# Mutating a minibinder against a DUF309 protein

The target is a DUF309 domain-containing protein from Geothermobacter hydrogeniphilus.

Target sequence: MRRYSDQPFPAYRHRLDRTPHPTRDPRGHSYGLPEPIPLSCSQRNWPGCEPYLYGVDLFNHGYFWEAHTAFEQVWLAEGRETVNGLFFQGLIQIAAGFLKLAGGEPDNARMLVELGIEKLPTEPEVFFGLQLSPFITRIRESLENEAIPPIIELQIENSF

Starting binder: SLYEEFKKIYDENKDNPKALFELASKYAEIKGDPKLYSYTLFSGPEKIASIAKKFVELLKEEEQ

A model of the two together, with the target as the first chain:
Amino acid sequence: MRRYSDQPFPAYRHRLDRTPHPTRDPRGHSYGLPEPIPLSCSQRNWPGCEPYLYGVDLFNHGYFWEAHTAFEQVWLAEGRETVNGLFFQGLIQIAAGFLKLAGGEPDNARMLVELGIEKLPTEPEVFFGLQLSPFITRIRESLENEAIPPIIELQIENSF
Amino acid sequence: SLYEEFKKIYDENKDNPKALFELASKYAEIKGDPKLYSYTLFSGPEKIASIAKKFVELLKEEEQ
């Protein structure tokens, strides 16, 4: 799977109630690290937006809890009612849904993923390098078939 | 008031986990607390109704 960020992955994928909490437990993989600073990303500068790129890498490798924290860093900077803020909130809810799926909660996973999909824009077709329709199709397939992993694929070369 | 808006939504949606998730998430967003948002986000449908109810009760206490 292509990586978009050079940051190393955390020591483990957090699973609710099954691994140490990453930041609150002294054994957690991010305990004692500085709190991330919110960072705004735009349609023009997103290829340099580290929390977005790292969040995508985390999502694509099954670090769903960790992906939500990376996307949250952008979401907090963009504002909750902007088109960009809703996009990142949607990604956060989709990541949370797949975390629930990994925990054996398929009905909760389905609900969260659909809530997240509702927050994604319908236009343009490519948003933050993501082709929205194929992504939504893939995500829905992944909910129903463990052999189809959820994947965010970014189009890096289409920047203006 | 905010309490009256939230109470109305809660009362109308007691058996609707999707609506209750959105209500609780909106409360956390208004409070501006990422930890509260994460707590709400990762709660299951069996817990979301009690979480939403508690948030409505907190809004009532704030107005008193």

All structures and binding effects here are model predictions, and experiments might show otherwise.

## Trial 1

Problem: Is valine in place of binder Glu29 expected to raise or lower affinity?

Solution: It is expected to raise it, and this variant becomes the incumbent. Valine, in helix 2, still rests against target Trp75 and Arg80 but gives up glutamate's hydrogen bond to target Gln89. Binder Tyr37 gains one to target Gln93. A compact nonpolar group may suit the tryptophan ring.

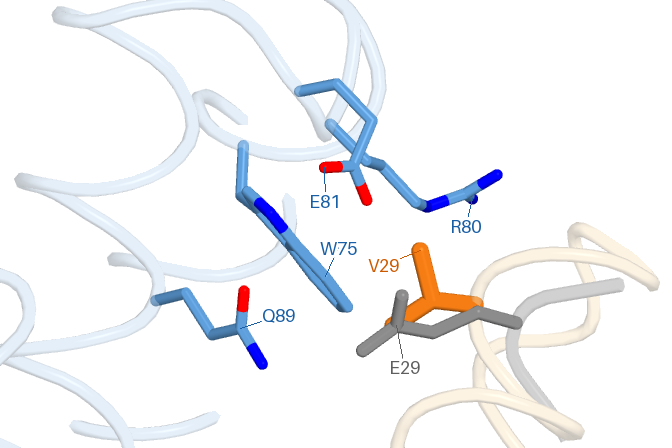
Val29 with target Trp75, Arg80 and Gln89; old side chains are gray, new ones orange and target residues blue. Only one of the repeated predictions is pictured each time, with dashes for its possible hydrogen bonds; the text counts only contacts that most of the models share.

## Trial 2

Problem: What is the verdict on phenylalanine, arginine, lysine and asparagine in place of Lys18, Phe21, Ser38 and Leu41, respectively?

Solution: Predicted to be very detrimental, with no reliable complex. Lys18 and Phe21 had covered target Met111 and Leu115, Ser38 had hydrogen-bonded to target His68 and Glu72, and Leu41 had met target Gln93 and Ala96. Polar replacements on nonpolar surfaces may hurt, but no mutation is isolated.

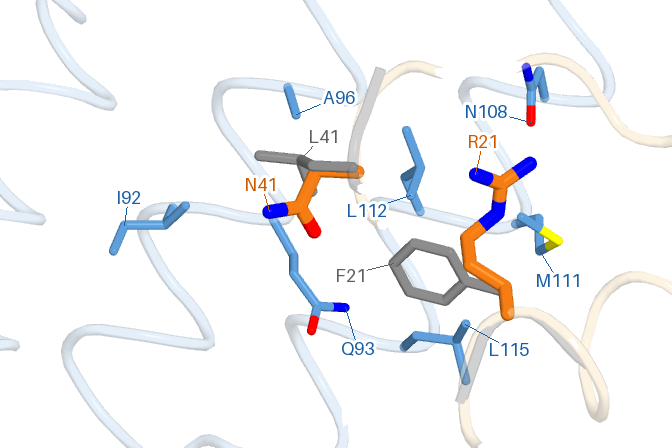
Asn41 and Arg21, overlaid on the earlier pose, with target Gln93, Ala96, Met111 and Leu115.

## Trial 3

Problem: How does phenylalanine in place of Leu41 affect binding?

Solution: Predicted binding falls sharply, and the model cannot place the binder confidently. Leucine, in helix 3, fits against target Gln93 and Ala96, where a rigid ring probably lacks room.

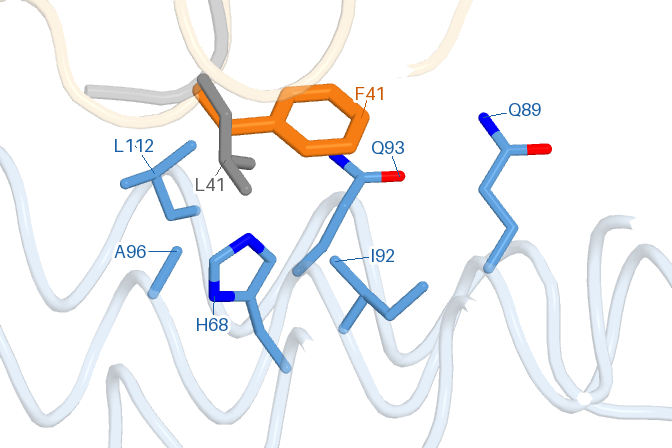
Phe41 with target Gln93 and Ala96.

## Trial 4

Problem: Should tryptophan in place of Val29 strengthen or weaken binding?

Solution: It is expected to weaken it greatly. Tryptophan keeps target Trp75 and Arg80 and reaches Leu76 and Gly79 too, but binder Tyr37 loses its hydrogen bond to target Gln89. The bulk may disturb neighbouring packing.

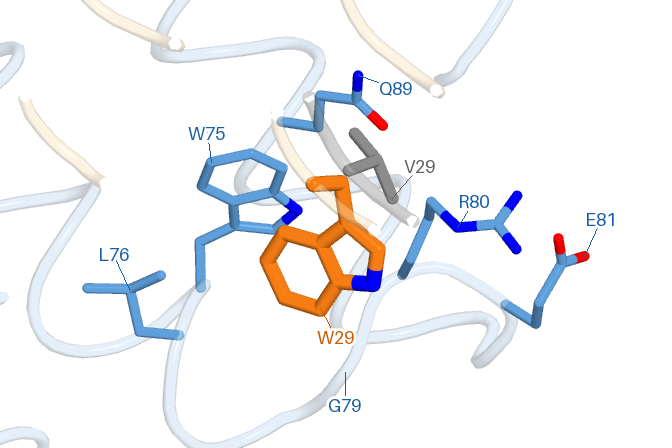
Trp29 with target Trp75, Leu76, Gly79 and Arg80.

## Trial 5

Problem: What is the verdict on tyrosine in place of Glu22?

Solution: Predicted to be detrimental. Glutamate, in helix 2, lies against target Leu115 and forms a salt bridge with target Lys119. Uncharged tyrosine makes no lasting contact, which plausibly explains the loss.

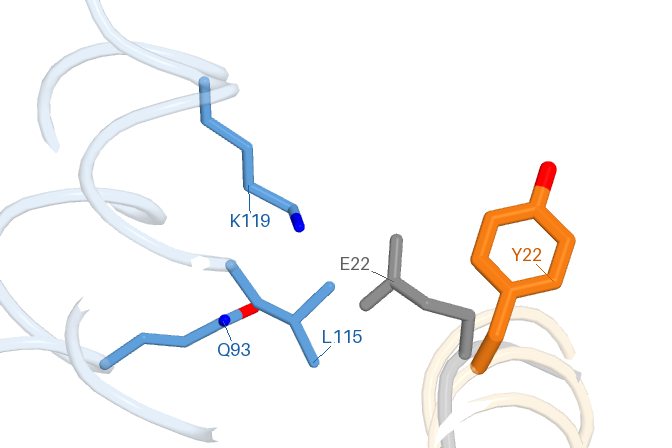
Tyr22 with target Leu115 and Lys119.

## Trial 6

Problem: What does histidine in place of Phe55 do to binding?

Solution: Predicted binding is enhanced, so His55 joins Val29 in the incumbent. Neither side chain at this helix 4 position steadily touches the target, and binder Lys18 loses its salt bridge to target Glu118. The contacts do not explain the gain.

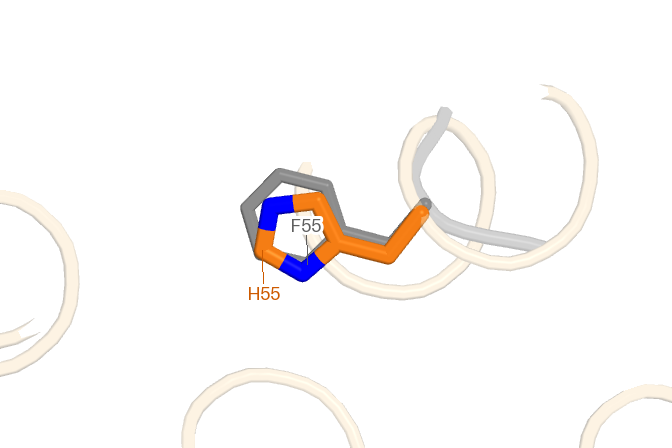
His55, with no target residue close enough to draw.

## Trial 7

Problem: Is histidine in place of Ser38 expected to enhance or reduce affinity?

Solution: It is expected to reduce it severely. Serine, in helix 3, hydrogen-bonds to target His68 and Glu72; histidine keeps only Glu72. Binder Lys35 also loses its salt bridge to target Glu35. This polar spot seems to need a small side chain.

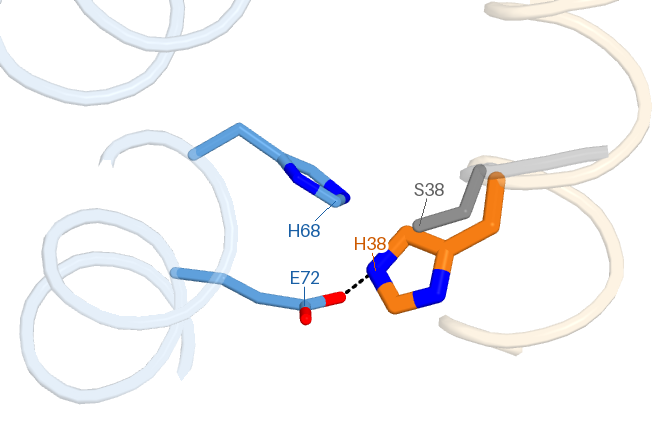
His38 with target His68 and Glu72.

## Trial 8

Problem: What is the verdict on tyrosine, glutamate, alanine and leucine in place of Phe21, Val29, Ser43 and Ile51, respectively?

Solution: Predicted to be strongly detrimental. Tyr21 retains target Met111, Leu112 and Leu115 but loses Gln93, as does binder Tyr37. Glu29 trades a backbone hydrogen bond to target Arg80 for a bond to Gln89. Position 43 only grazes the target, and 51 has no steady contact. Tyr21's hydroxyl may sit poorly on a nonpolar patch, though blame cannot be assigned.

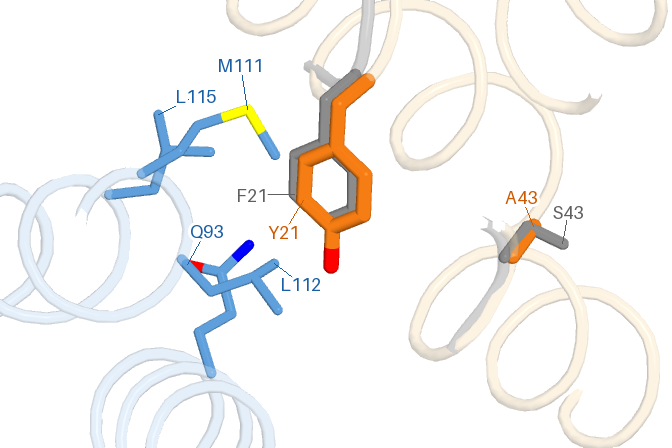
Tyr21 and Ala43, with target Gln93, Met111, Leu112 and Leu115.

## Trial 9

Problem: How does binding respond to leucine in place of Tyr37?

Solution: Predicted binding is about unaltered, and the incumbent stays. Leucine, in helix 3, keeps target Trp75 but drops tyrosine's hydrogen bonds to target Gln89 and Gln93. Nonpolar packing appears to matter more than those bonds.

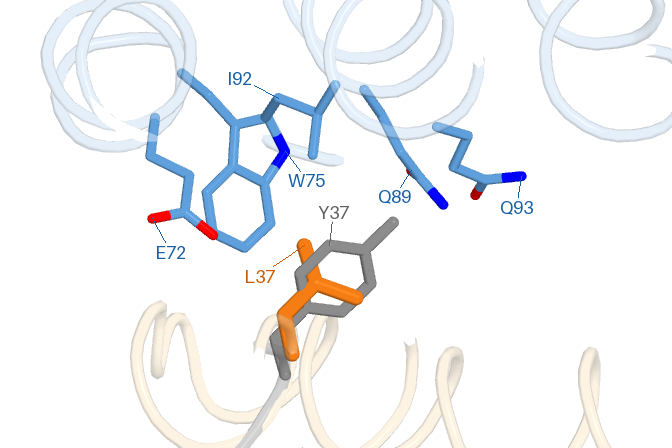
Leu37 with target Trp75, Gln89 and Gln93.

## Trial 10

Problem: Should tyrosine, isoleucine, glutamate and threonine in place of Phe21, Ser25, Val29 and Tyr37, respectively, raise or lower affinity?

Solution: They are expected to lower it drastically, leaving no dependable binding pose. Ser25 had no steady contact, but Val29 and Tyr37 both lay against target Trp75, and Phe21 against target Leu112 and its neighbours. Making all three more polar may be too costly.

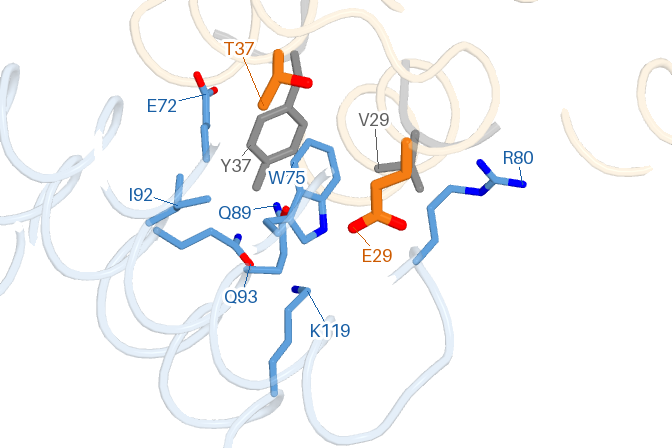
Glu29 and Thr37 with target Trp75, Arg80 and Gln89.

## Trial 11

Problem: What is the verdict on lysine in place of Gly32?

Solution: Predicted to be neutral, so it is not kept. This loop position brushes target Arg80. Lysine also skims target Leu76 and Glu78, apparently too lightly to matter.

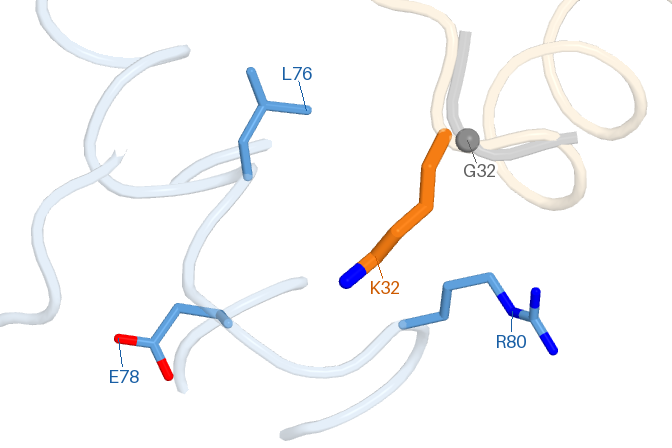
Lys32 with target Leu76, Glu78 and Arg80.

## Trial 12

Problem: What does isoleucine in place of Val29 mean for binding?

Solution: Predicted binding is much the same, and valine stays. Isoleucine preserves the packing on target Trp75 and Arg80, although the backbone bond to Arg80 and binder Tyr37's hydrogen bonds disappear. The site seems to tolerate an extra carbon, unlike tryptophan's rings.

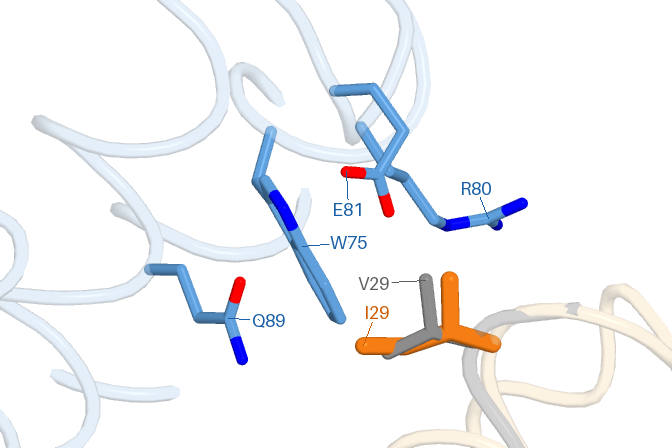
Ile29 with target Trp75 and Arg80.

## Trial 13

Problem: Are aspartate, leucine, phenylalanine and glutamine in place of Lys18, Lys35, Leu41 and Phe42, respectively, expected to enhance or reduce affinity?

Solution: They are expected to reduce it steeply, and no credible complex emerges. Lys18 had touched target Met111 and Leu115, and Lys35 had paired with target Glu35. Phe42 had filled a pocket of target Leu16, Trp65, His68, Ala96 and Leu99. Phe41 was very damaging alone and may suffice as an explanation.

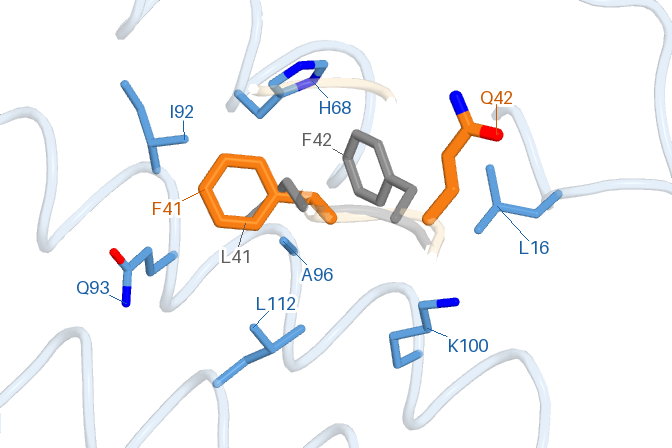
Gln42 and Phe41, overlaid on the earlier pose, with target Leu16, His68, Gln93 and Ala96.

## Trial 14

Problem: What is the verdict on isoleucine in place of Phe42?

Solution: Predicted to be highly detrimental. At this helix 3 position, isoleucine keeps the backbone hydrogen bond to target Lys100 but, of the pocket residues, touches only Leu16. Branching next to the backbone may keep it from reaching inside.

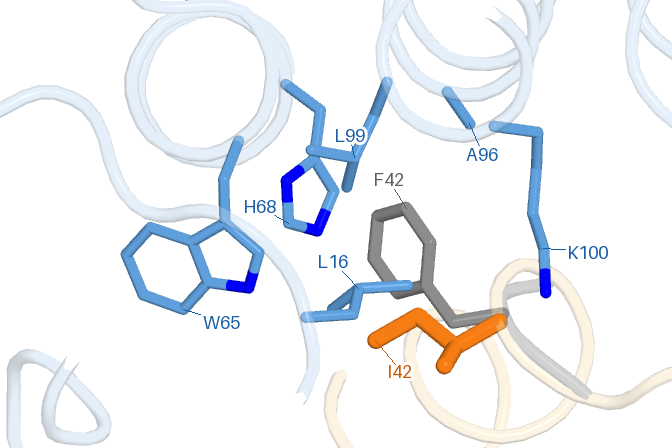
Ile42 with target Leu16, Trp65, Ala96 and Leu99.

## Trial 15

Problem: How does serine in place of Pro45 affect binding?

Solution: Predicted binding hardly changes, and proline stays. Both residues, in helix 4, merely graze target Asn108, so probably little depends on them.

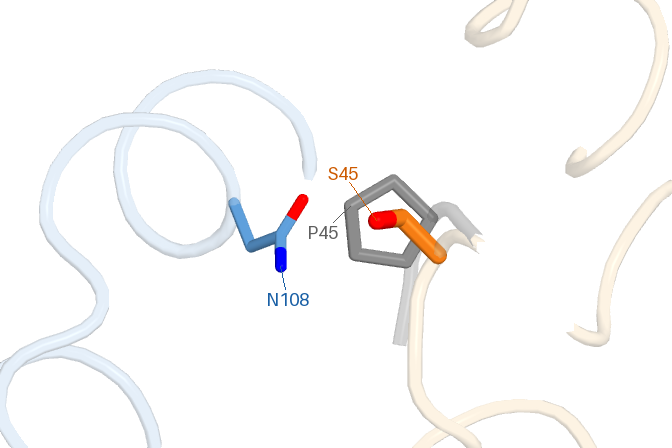
Ser45 with target Asn108.

## Trial 16

Problem: Should glutamate, valine, leucine and arginine in place of Val29, Thr40, Phe42 and Gly44, respectively, strengthen or weaken binding?

Solution: They are expected to strengthen it, and all four enter the incumbent. Arg44, in a loop that had barely met the target, forms a salt bridge with target Asp17. Leu42 gives up target Trp65 and His68 but, unlike isoleucine, holds Ala96 and Leu99 as well as Leu16. Glu29 regains target Gln89 while losing Arg80, and Val40 makes no steady contact. Binder Lys18 pairs with target Glu118 again. The Arg44 bridge may help, but the credit cannot be divided.

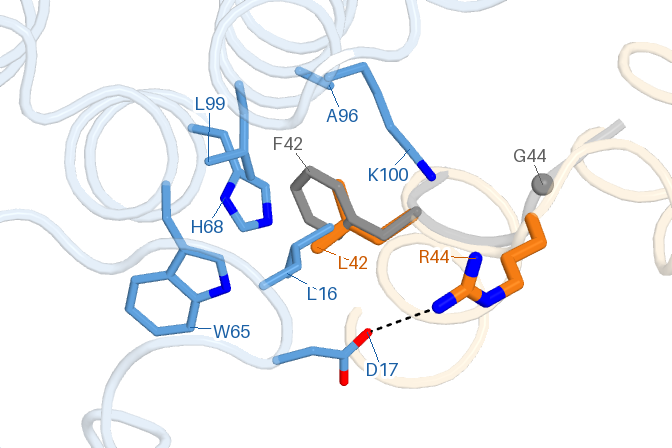
Leu42 and Arg44 with target Leu16, Asp17, Ala96 and Leu99.

## Trial 17

Problem: What is the verdict on asparagine in place of Tyr37?

Solution: Predicted to be severely detrimental. Asparagine still touches target Trp75 and swaps a hydrogen bond to target Gln89 for one to Glu72. Since leucine was tolerated earlier, the likely cost is lost nonpolar bulk.

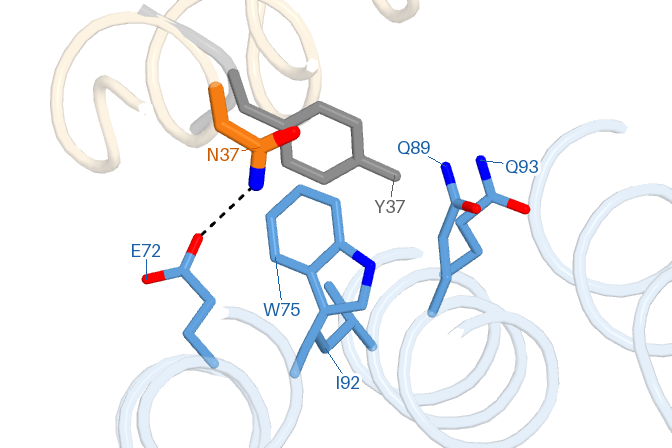
Asn37 with target Glu72, Trp75 and Gln89.

## Trial 18

Problem: What happens to binding with lysine in place of Leu42?

Solution: Predicted binding drops heavily, and the binder's placement becomes uncertain. Leucine had nestled among target Leu16, Ala96 and Leu99. A positive charge is probably unwelcome in that nonpolar pocket, beside target Lys100.

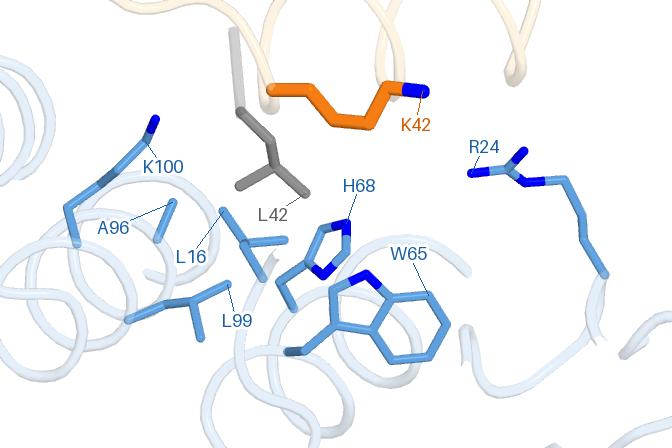
Lys42, overlaid on the earlier pose, with target Leu16, Ala96, Leu99 and Lys100.

## Trial 19

Problem: Are leucine, isoleucine, valine and isoleucine in place of Pro17, Glu29, Tyr37 and Leu41, respectively, expected to raise or lower affinity?

Solution: They are expected to lower it. Leu17 settles against target Met111, and Ile29 adds target Arg80. However, Val37 loses the bond to target Gln89, Ile41 loses target Gln93, and binder Leu42 loses target Leu99. Poorer packing along helix 3 may outweigh the gains.

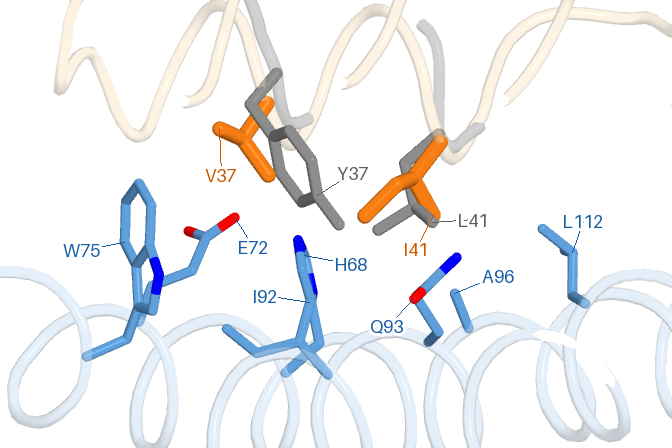
Ile41 and Val37 with target Trp75, Gln93 and Ala96.

## The final design

The best design comes from trial 16 and is predicted to bind far better than the start, with a confidently modelled interface. It carries Val40, Leu42, Arg44 and His55, with the original Glu29 restored.

Final binder: SLYEEFKKIYDENKDNPKALFELASKYAEIKGDPKLYSYVLLSRPEKIASIAKKHVELLKEEEQ

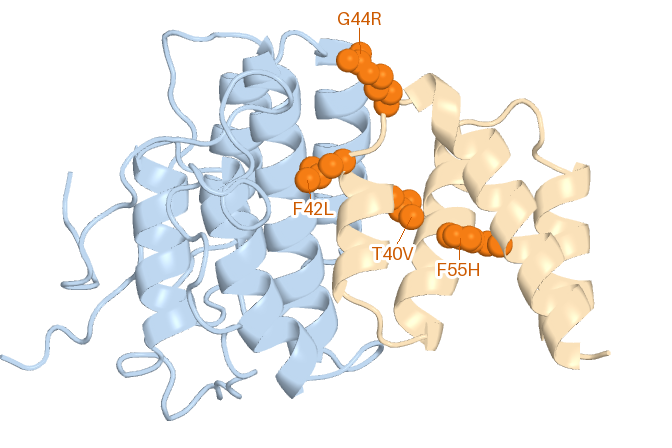
The final complex, target pale blue and binder pale orange, with side chains that differ from the start as orange spheres.

## What this target wants

The predictions favor closely fitted nonpolar side chains on binder helices 2 and 3: phenylalanine at 21 against target Met111, Leu112 and Leu115; tyrosine or leucine at 37 against target Trp75; leucine at 41 against target Ala96; and leucine or phenylalanine at 42 in the target's Leu16, Ala96 and Leu99 pocket. Position 29 accepts valine, isoleucine or, in the final combination, glutamate.

Among polar residues, they favor small Ser38 between target His68 and Glu72, and Glu22 beside target Leu115. Lys18 and Arg44 pair with target Glu118 and Asp17, though neither was tested alone. His55 is favored for reasons the contacts leave unclear.

They disfavor bulky rings at 29, 38 and 41, tyrosine at 22, asparagine at 37, and isoleucine or lysine at 42.